# A nanobody against the peptide chaperone PqqD

An asparagine sits in a loop of PqqD, the bacterial peptide chaperone of pyrroloquinoline quinone biosynthesis, offering hydrogen bonds between a strand and a helix. Nearby lie hydrophobic side chains and a highly charged helical face. Structures here are computed rather than measured, and every effect on binding is a prediction.

The target: MPDTSATWRPRLASKARLRWDNVEKRHMLVFPEAALLLNETAAEILKLCDGERTVEEIVNTLAHQFVGTDRTLMAEEVMDLLTRIRTRGLLET

The starting nanobody: QVQLVESGGGLVQAGGSLRLSCAASGFTISHSFMAWYRQAPGKEREWVAAITGGRGTTKYADSVKGRFTISRDNAKNTVYLQMNSLKPEDTAVYYCYVRGFNDYWGQGTQVTVSA

A model of the two together, with the target as the first chain:
């Protein structure tokens, strides 16, 4: 993991994509091995992982969307999710 | 399959202490956001305390700050809520919550604080 939220611009790997599931009324992260049903926060984080935004920008966007949320907790949740996705090989550089 | 099982609730006098445990199975808690919520009868479920994944940063609702401590034991795959200086208004069902890709809730454990 890069050590600063100001320089890393996460992007979903080409083999992974977000899909809306009309049956469950939830987003899913779909890749060749599986599909993962996502909570609202995970879906919003991954929507912003397009290689165009730093982690800091992602956190700022989410903090404005989820009024009343502690920004420090949001920042750590974003980093934890990205770590989990990266470990699965589902992020680009 | 993810399971969260709370334990440690009970009846205690005001000023007393309890330690709640939430044992997790089906995932590893070391990188998961985890929290405790509580719900008193006739009220909405409210957030109490949280601990983040990797760093383990803790945060507390103002009503419990200084009295409650959330902690994590990765070896036991368990999160704890140490509740000190309990007040009657702390009476509620306490629920463990984990957030990762999806959200999971425990079944709850009753805490009753008598005057």
């Amino acid at each position: 993991m890069p050590d600063t939220s100001a320089t890393w611009r996460p992007r979903l790997a080409s083999k992974a994509r977000l899909r809306w599931d009309n049956v469950e009324k939830r987003h899913m992260l779909v890749f060749p091995e599986a599909a993962l049903l996502l909570n609202e926060t995970a879906a919003e984080i991954l929507k912003l992982c397009d290689g165009e935004r730093t982690v800091e920008e992602i956190v700022n966007t989410l903090a404005h969307q989820f009024v009343g949320t502690d920004r420090t907790l949001m920042a750590e949740e974003v980093m934890d999710l990205l770590t989990r996705i990266r470990t699965r090989g589902l992020l680009e550089t | 399959q993810v399971q969260l099982v709370e334990s440690g609730g009970g009846l205690v006098q005001a000023g007393g202490s309890l330690r709640l445990s939430c044992a997790a199975s089906g995932f590893t808690i070391s990188h998961s956001f985890m929290a405790w919520y509580r719900q008193a009868p006739g009220k909405e479920r409210e957030w109490v305390a949280a601990i983040t994944g990797g760093r383990g940063t803790t945060k507390y609702a103002d009503s419990v700050k200084g009295r409650f401590t959330i902690s994590r034991d990765n070896a036991k795959n368990t999160v704890y809520l140490q509740m000190n200086s309990l007040k009657p208004e702390d009476t509620a069902v306490y629920y463990c919550y984990v957030r990762g890709f999806n959200d999971y809730w425990g079944q709850g454990t009753q805490v009753t604080v008598s005057a």

Numbering is sequential along each chain. The binder's CDR3 pairs its backbone with target N39 and sets F101 among target L36, L38, L81, I85 and R88. Its CDR2 meets the helix bearing L73, E76 and D80, while CDR1 touches L73 and R84. Each round mutates the running best of the binder.

## Round 1: N102L

Our calculations indicate that N102L favors complex formation. This CDR3 asparagine hydrogen-bonds to target R26. Leucine gives up the bond and lies against R26, L37 and L38, while binder F101 gains contact with target R84. The added nonpolar contact plausibly outweighs the lost bond in this setting. N102L is carried forward.

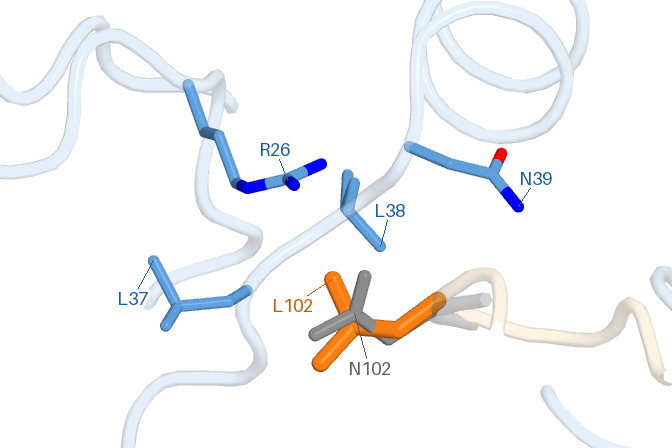
N102L beside target R26, L37, L38 and N39, with the old side chain gray, the new one orange and target residues blue. In every panel, a dashed line is a polar contact in that particular model; the text goes by what most predictions agree on, which may be fewer bonds.

## Round 2: S32T + L102F

Versus the running best, S32T + L102F is predicted to bind far worse. Binder S32, in CDR1, only grazes target R84, and L102 rests on R26, L37 and L38. The variant has no reliable pose. Both mutations add bulk, so crowding is possible, but neither can be singled out.

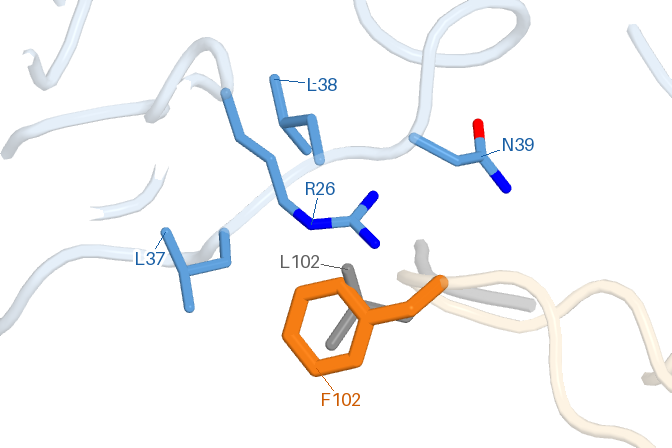
L102F, overlaid on the earlier pose, with target R26, L37, L38 and N39.

## Round 3: G53D + R99L

Consider G53D + R99L, which sharply worsens predicted binding. The model cannot place this variant with confidence. In CDR2, the G53 backbone bonds to target D80, so aspartate would bring like charges together. In CDR3, leucine cannot replace the salt bridge from R99 to target E77. Either change could be costly on this acidic helix.

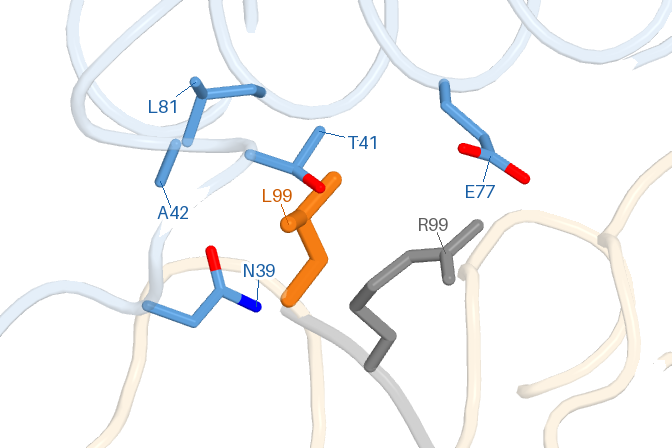
R99L with target N39, T41, A42, E77 and L81.

## Round 4: G54S + G100E

The calculations indicate that G54S + G100E favors the complex. In CDR2, S54 keeps the glycine's backbone bond to target D80, adds a side-chain bond to it and reaches E76 through its backbone. In CDR3, E100 trades a backbone bond to N39 for one to R84, also lying against that arginine and forming a salt bridge.

The surroundings adjust: binder G53 switches from D80 to E76, T57 leaves E76, and H31 engages D80 and R84. Both new side chains find complementary partners, so the credit cannot be divided. Both are kept.

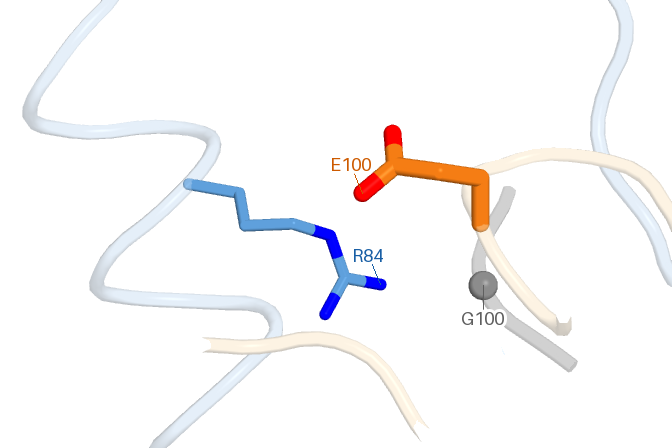
G100E with target R84.

## Round 5: L102I

Against the running best, L102I is expected to bind worse. Isoleucine touches the same target residues as leucine, R26, L37 and L38. Elsewhere, however, binder G53 loses its bond to E76 and binder D103 its bond to N39. Branching close to the backbone may shift the loop, and leucine stays.

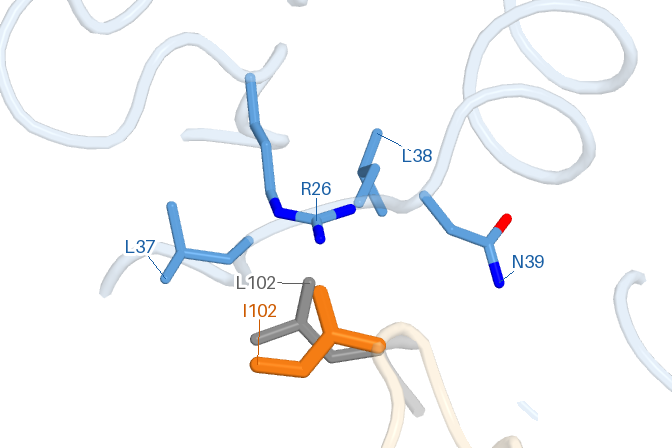
L102I with target R26, L37, L38 and N39.

## Round 6: F101W

Take F101W, which greatly weakens modelled binding. Tryptophan preserves the backbone bonds to target N39 and still touches L36, L81, R84 and I85, but loses L38 and R88. New packing of binder K59 on L73 and R99 on E77 does not compensate. The larger ring apparently fits this hydrophobic pocket less well than phenylalanine.

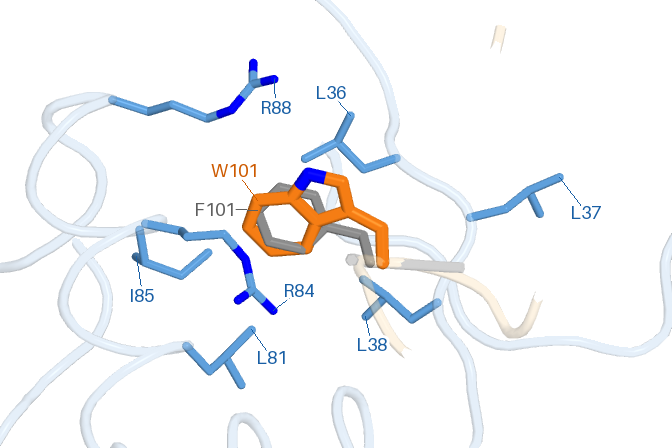
F101W with target L36, L37, L38, L81, R84, I85 and R88.

## Round 7: L102N

Our calculations indicate that L102N favors complex formation. The restored asparagine hydrogen-bonds to target R26 and keeps contact with L37, giving up the leucine's packing on R26 and L38. This reverses round 1, but the binder now carries S54 and E100. The preference at 102 therefore seems to depend on the rest of the interface, though the contacts do not show how. N102 is carried forward.

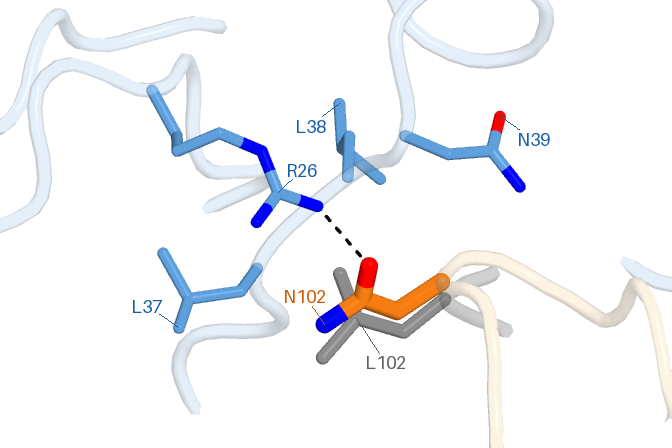
L102N with target R26, L37, L38 and N39.

## Round 8: F33W + F101Y + N102H

Versus the running best, F33W + F101Y + N102H is predicted to bind much more weakly. No trustworthy pose emerges. Binder F33, in CDR1, only brushes target E77, whereas F101 fills the pocket and N102 bonds to R26. All the replacements are larger, and tyrosine would bring a hydroxyl into mostly nonpolar surroundings, but their effects cannot be separated.

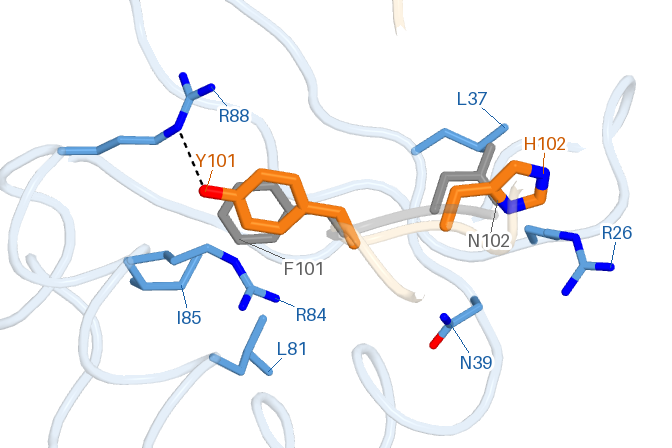
F101Y + N102H with target R26, L37, N39, L81, R84, I85 and R88.

## Round 9: G53Q + N102L

Consider G53Q + N102L, which severely worsens predicted binding. The variant's placement is uncertain. Leucine removes the bond to target R26, yet this same background accommodates it in round 4. That points to G53Q as the main cause. Binder G53 bonds to target E76 through its backbone, and the loop may need glycine's small size or flexibility to approach the helix.

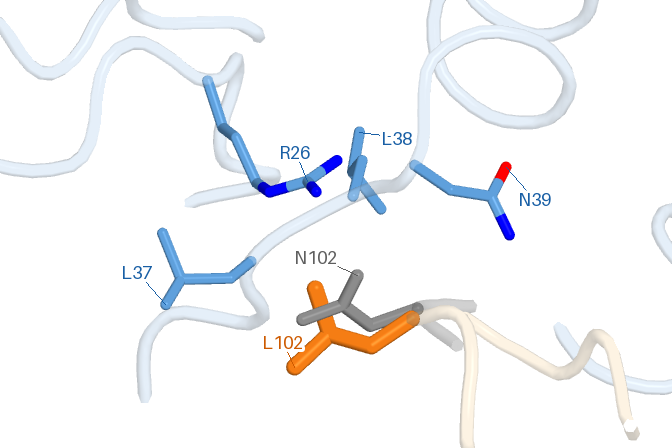
N102L with target R26, L37, L38 and N39.

## Round 10: R55N

The calculations indicate that R55N disfavors the complex. Both residues at this CDR2 position lie against target E76 and bond to it through the backbone, so the contacts do not explain the drop. Losing a positive charge near an acidic surface may matter. R55 stays.

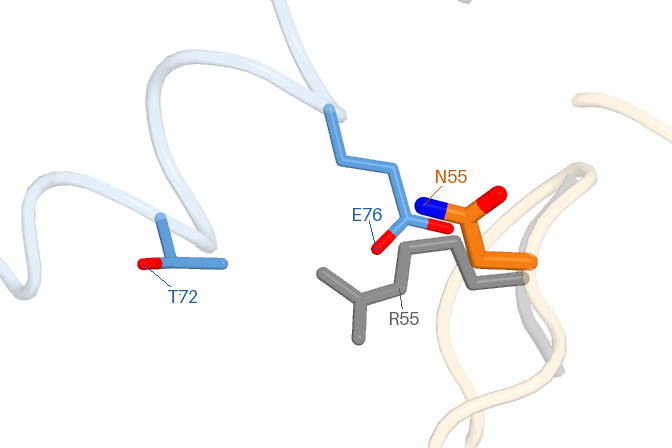
R55N with target T72 and E76.

## Round 11: S54N + R55K + F101H

Against the running best, S54N + R55K + F101H is expected to bind far worse. The model settles on no dependable pose. Asparagine could disturb the bonds from binder S54 to target E76 and D80, while lysine preserves the charge at 55. Histidine puts a polar ring into the hydrophobic pocket, a plausible cause that this round does not isolate.

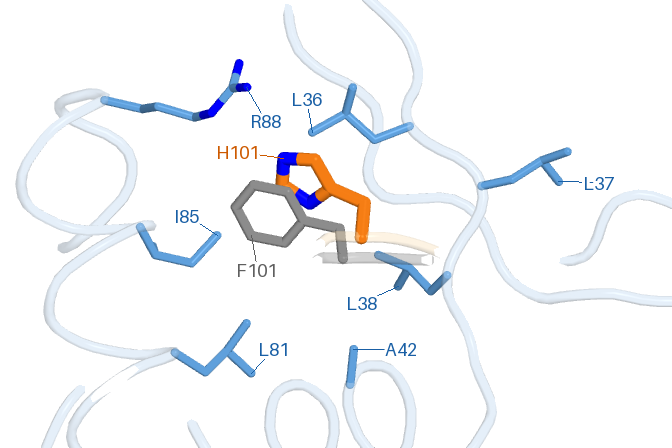
F101H, overlaid on the earlier pose, with target L36, L37, L38, A42, L81, I85 and R88.

## Round 12: H31Y + R99K + D103N

Take H31Y + R99K + D103N, which improves predicted binding. In CDR1, tyrosine keeps the histidine's packing on target D80, T83 and R84 and its backbone bond to R84. In CDR3, K99 retains the salt bridge to E77 and adds a hydrogen bond and packing with T41. N103 still bonds to N39 and now also lies against it, and binder E100 gains a backbone bond to N39.

The gain may come from a closer fit around target N39 and T41, though no single mutation can claim it. All three are carried forward.

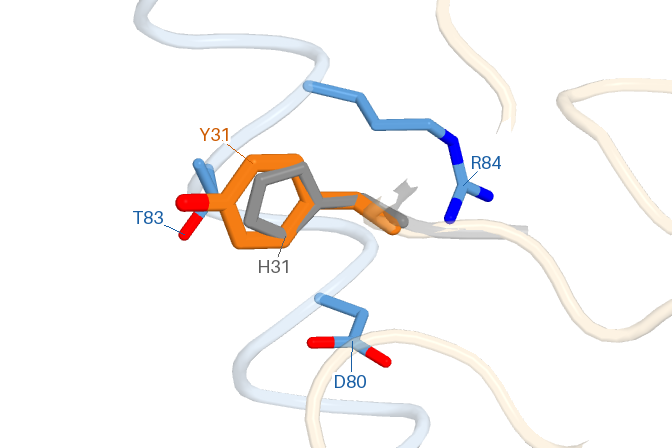
H31Y with target D80, T83 and R84.

## Round 13: Y31E + T52R + N103R

Our calculations indicate that Y31E + T52R + N103R strongly disfavors complex formation. There is no reliable pose to inspect. Glutamate would replace a packing ring with a negative charge near target D80. Long arginines would replace the compact T52, which touches L73 and bonds to E76, and N103, which bonds to N39. Repulsion and crowding are both possible.

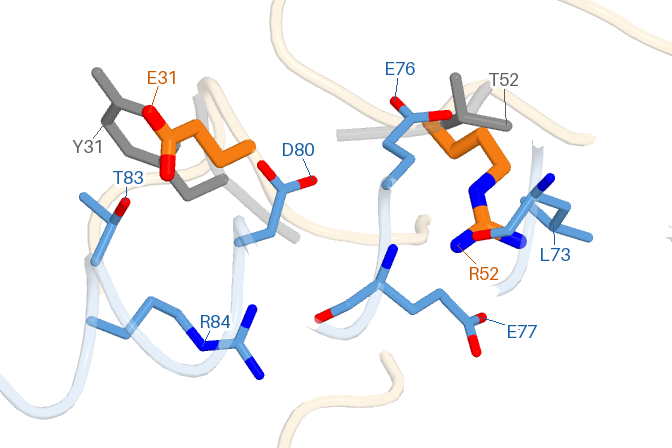
Y31E + T52R, overlaid on the earlier pose, with target L73, E76, E77, D80, T83 and R84.

## Round 14: N102T

Versus the running best, N102T is predicted to bind worse. Threonine keeps the bond to target R26 and the contact with L37, and adds L38. However, the backbone bonds to N39 from binder positions 102 and 100 disappear, as does the packing of T52 on L73 and K99 on T41. Like isoleucine, threonine branches near the backbone, which may unsettle the loop against N39.

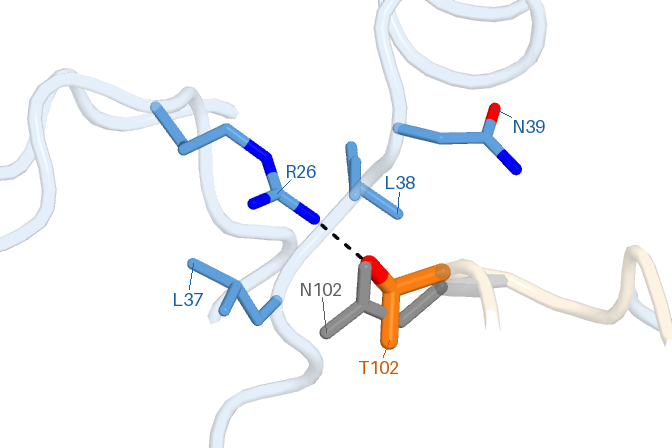
N102T with target R26, L37, L38 and N39.

## Round 15: F101V + N102Q

Consider F101V + N102Q, which greatly worsens modelled binding. Valine maintains the backbone bonds to target N39 but reaches only I85 in the pocket. Glutamine touches L37 while losing the bonds to R26 and N39. Binder E100 gains a salt bridge to R88 and K99 touches N39, yet these evidently cannot offset an underfilled pocket and the missing bonds.

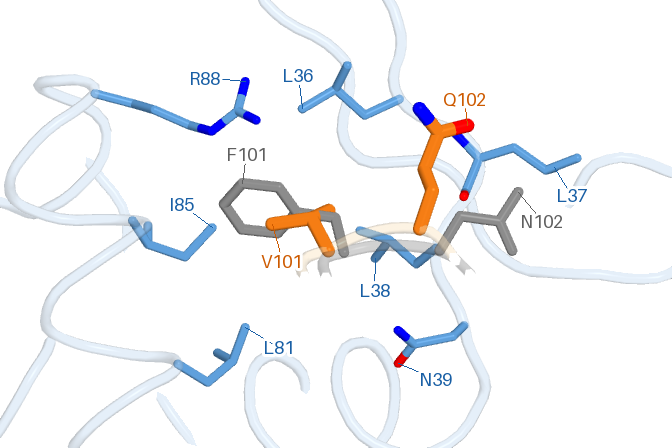
F101V + N102Q with target L36, L37, L38, N39, L81, I85 and R88.

## Round 16: Y31Q + F101K + N102Q

The calculations indicate that Y31Q + F101K + N102Q strongly disfavors the complex. The variant cannot be confidently positioned. It removes the binder's Y31 ring from the target helix, lengthens the side chain that bonds to R26, and puts a positive charge into a hydrophobic pocket bordered by arginines. Lysine is a likely liability, but it is not tested alone.

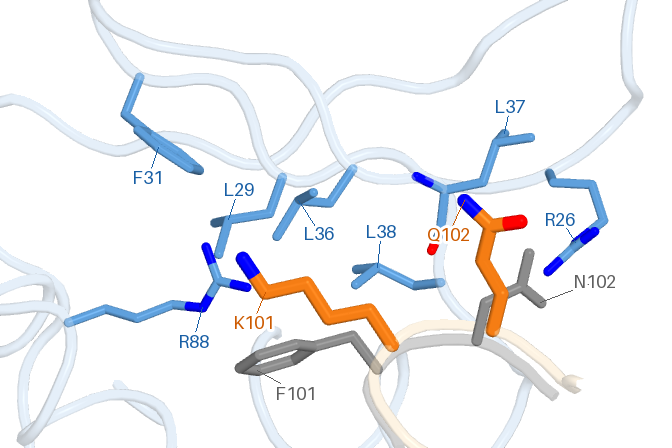
F101K + N102Q, overlaid on the earlier pose, with target R26, L29, F31, L36, L37, L38 and R88.

## What PqqD wants from a binder

The best design overall comes from round 12 and carries H31Y + G54S + R99K + G100E + D103N. It is predicted to bind far better than the start, with a confidently modelled interface.

Its sequence: QVQLVESGGGLVQAGGSLRLSCAASGFTISYSFMAWYRQAPGKEREWVAAITGSRGTTKYADSVKGRFTISRDNAKNTVYLQMNSLKPEDTAVYYCYVKEFNNYWGQGTQVTVSA

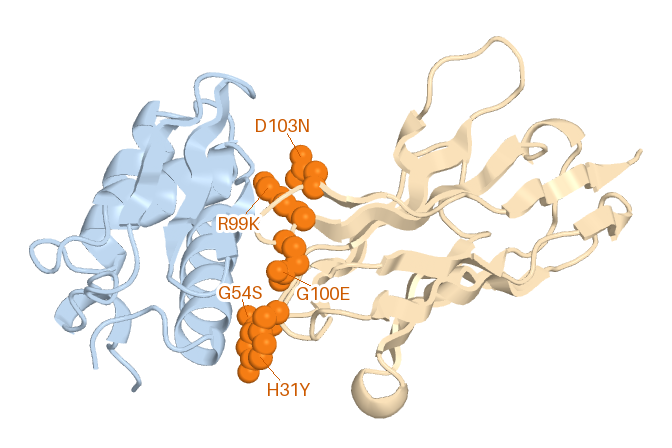
The final complex, with the target pale blue, the binder pale orange and side chains that differ from the start as orange spheres.

The predictions favor phenylalanine at binder position 101, filling the pocket of target L36, L38, L81, R84, I85 and R88 while its backbone pairs with N39. Every variant that replaces it fares far worse, though only tryptophan is tested alone. Beside it, the calculations favor asparagines at 102 and 103 for bonding to R26 and N39, with leucine preferred at 102 only in the starting background.

Along the target's helices, the favored design matches charges, with binder K99 facing E77 and E100 facing R84, and lays the Y31 ring over D80, T83 and R84. Its CDR2 holds E76 and D80 through small residues, T52, G53 and S54, followed by a positive R55.

The predictions argue against resizing or polarizing the ring at 101, branching near the backbone at 102, adding a side chain at 53 and replacing R55 with neutral asparagine.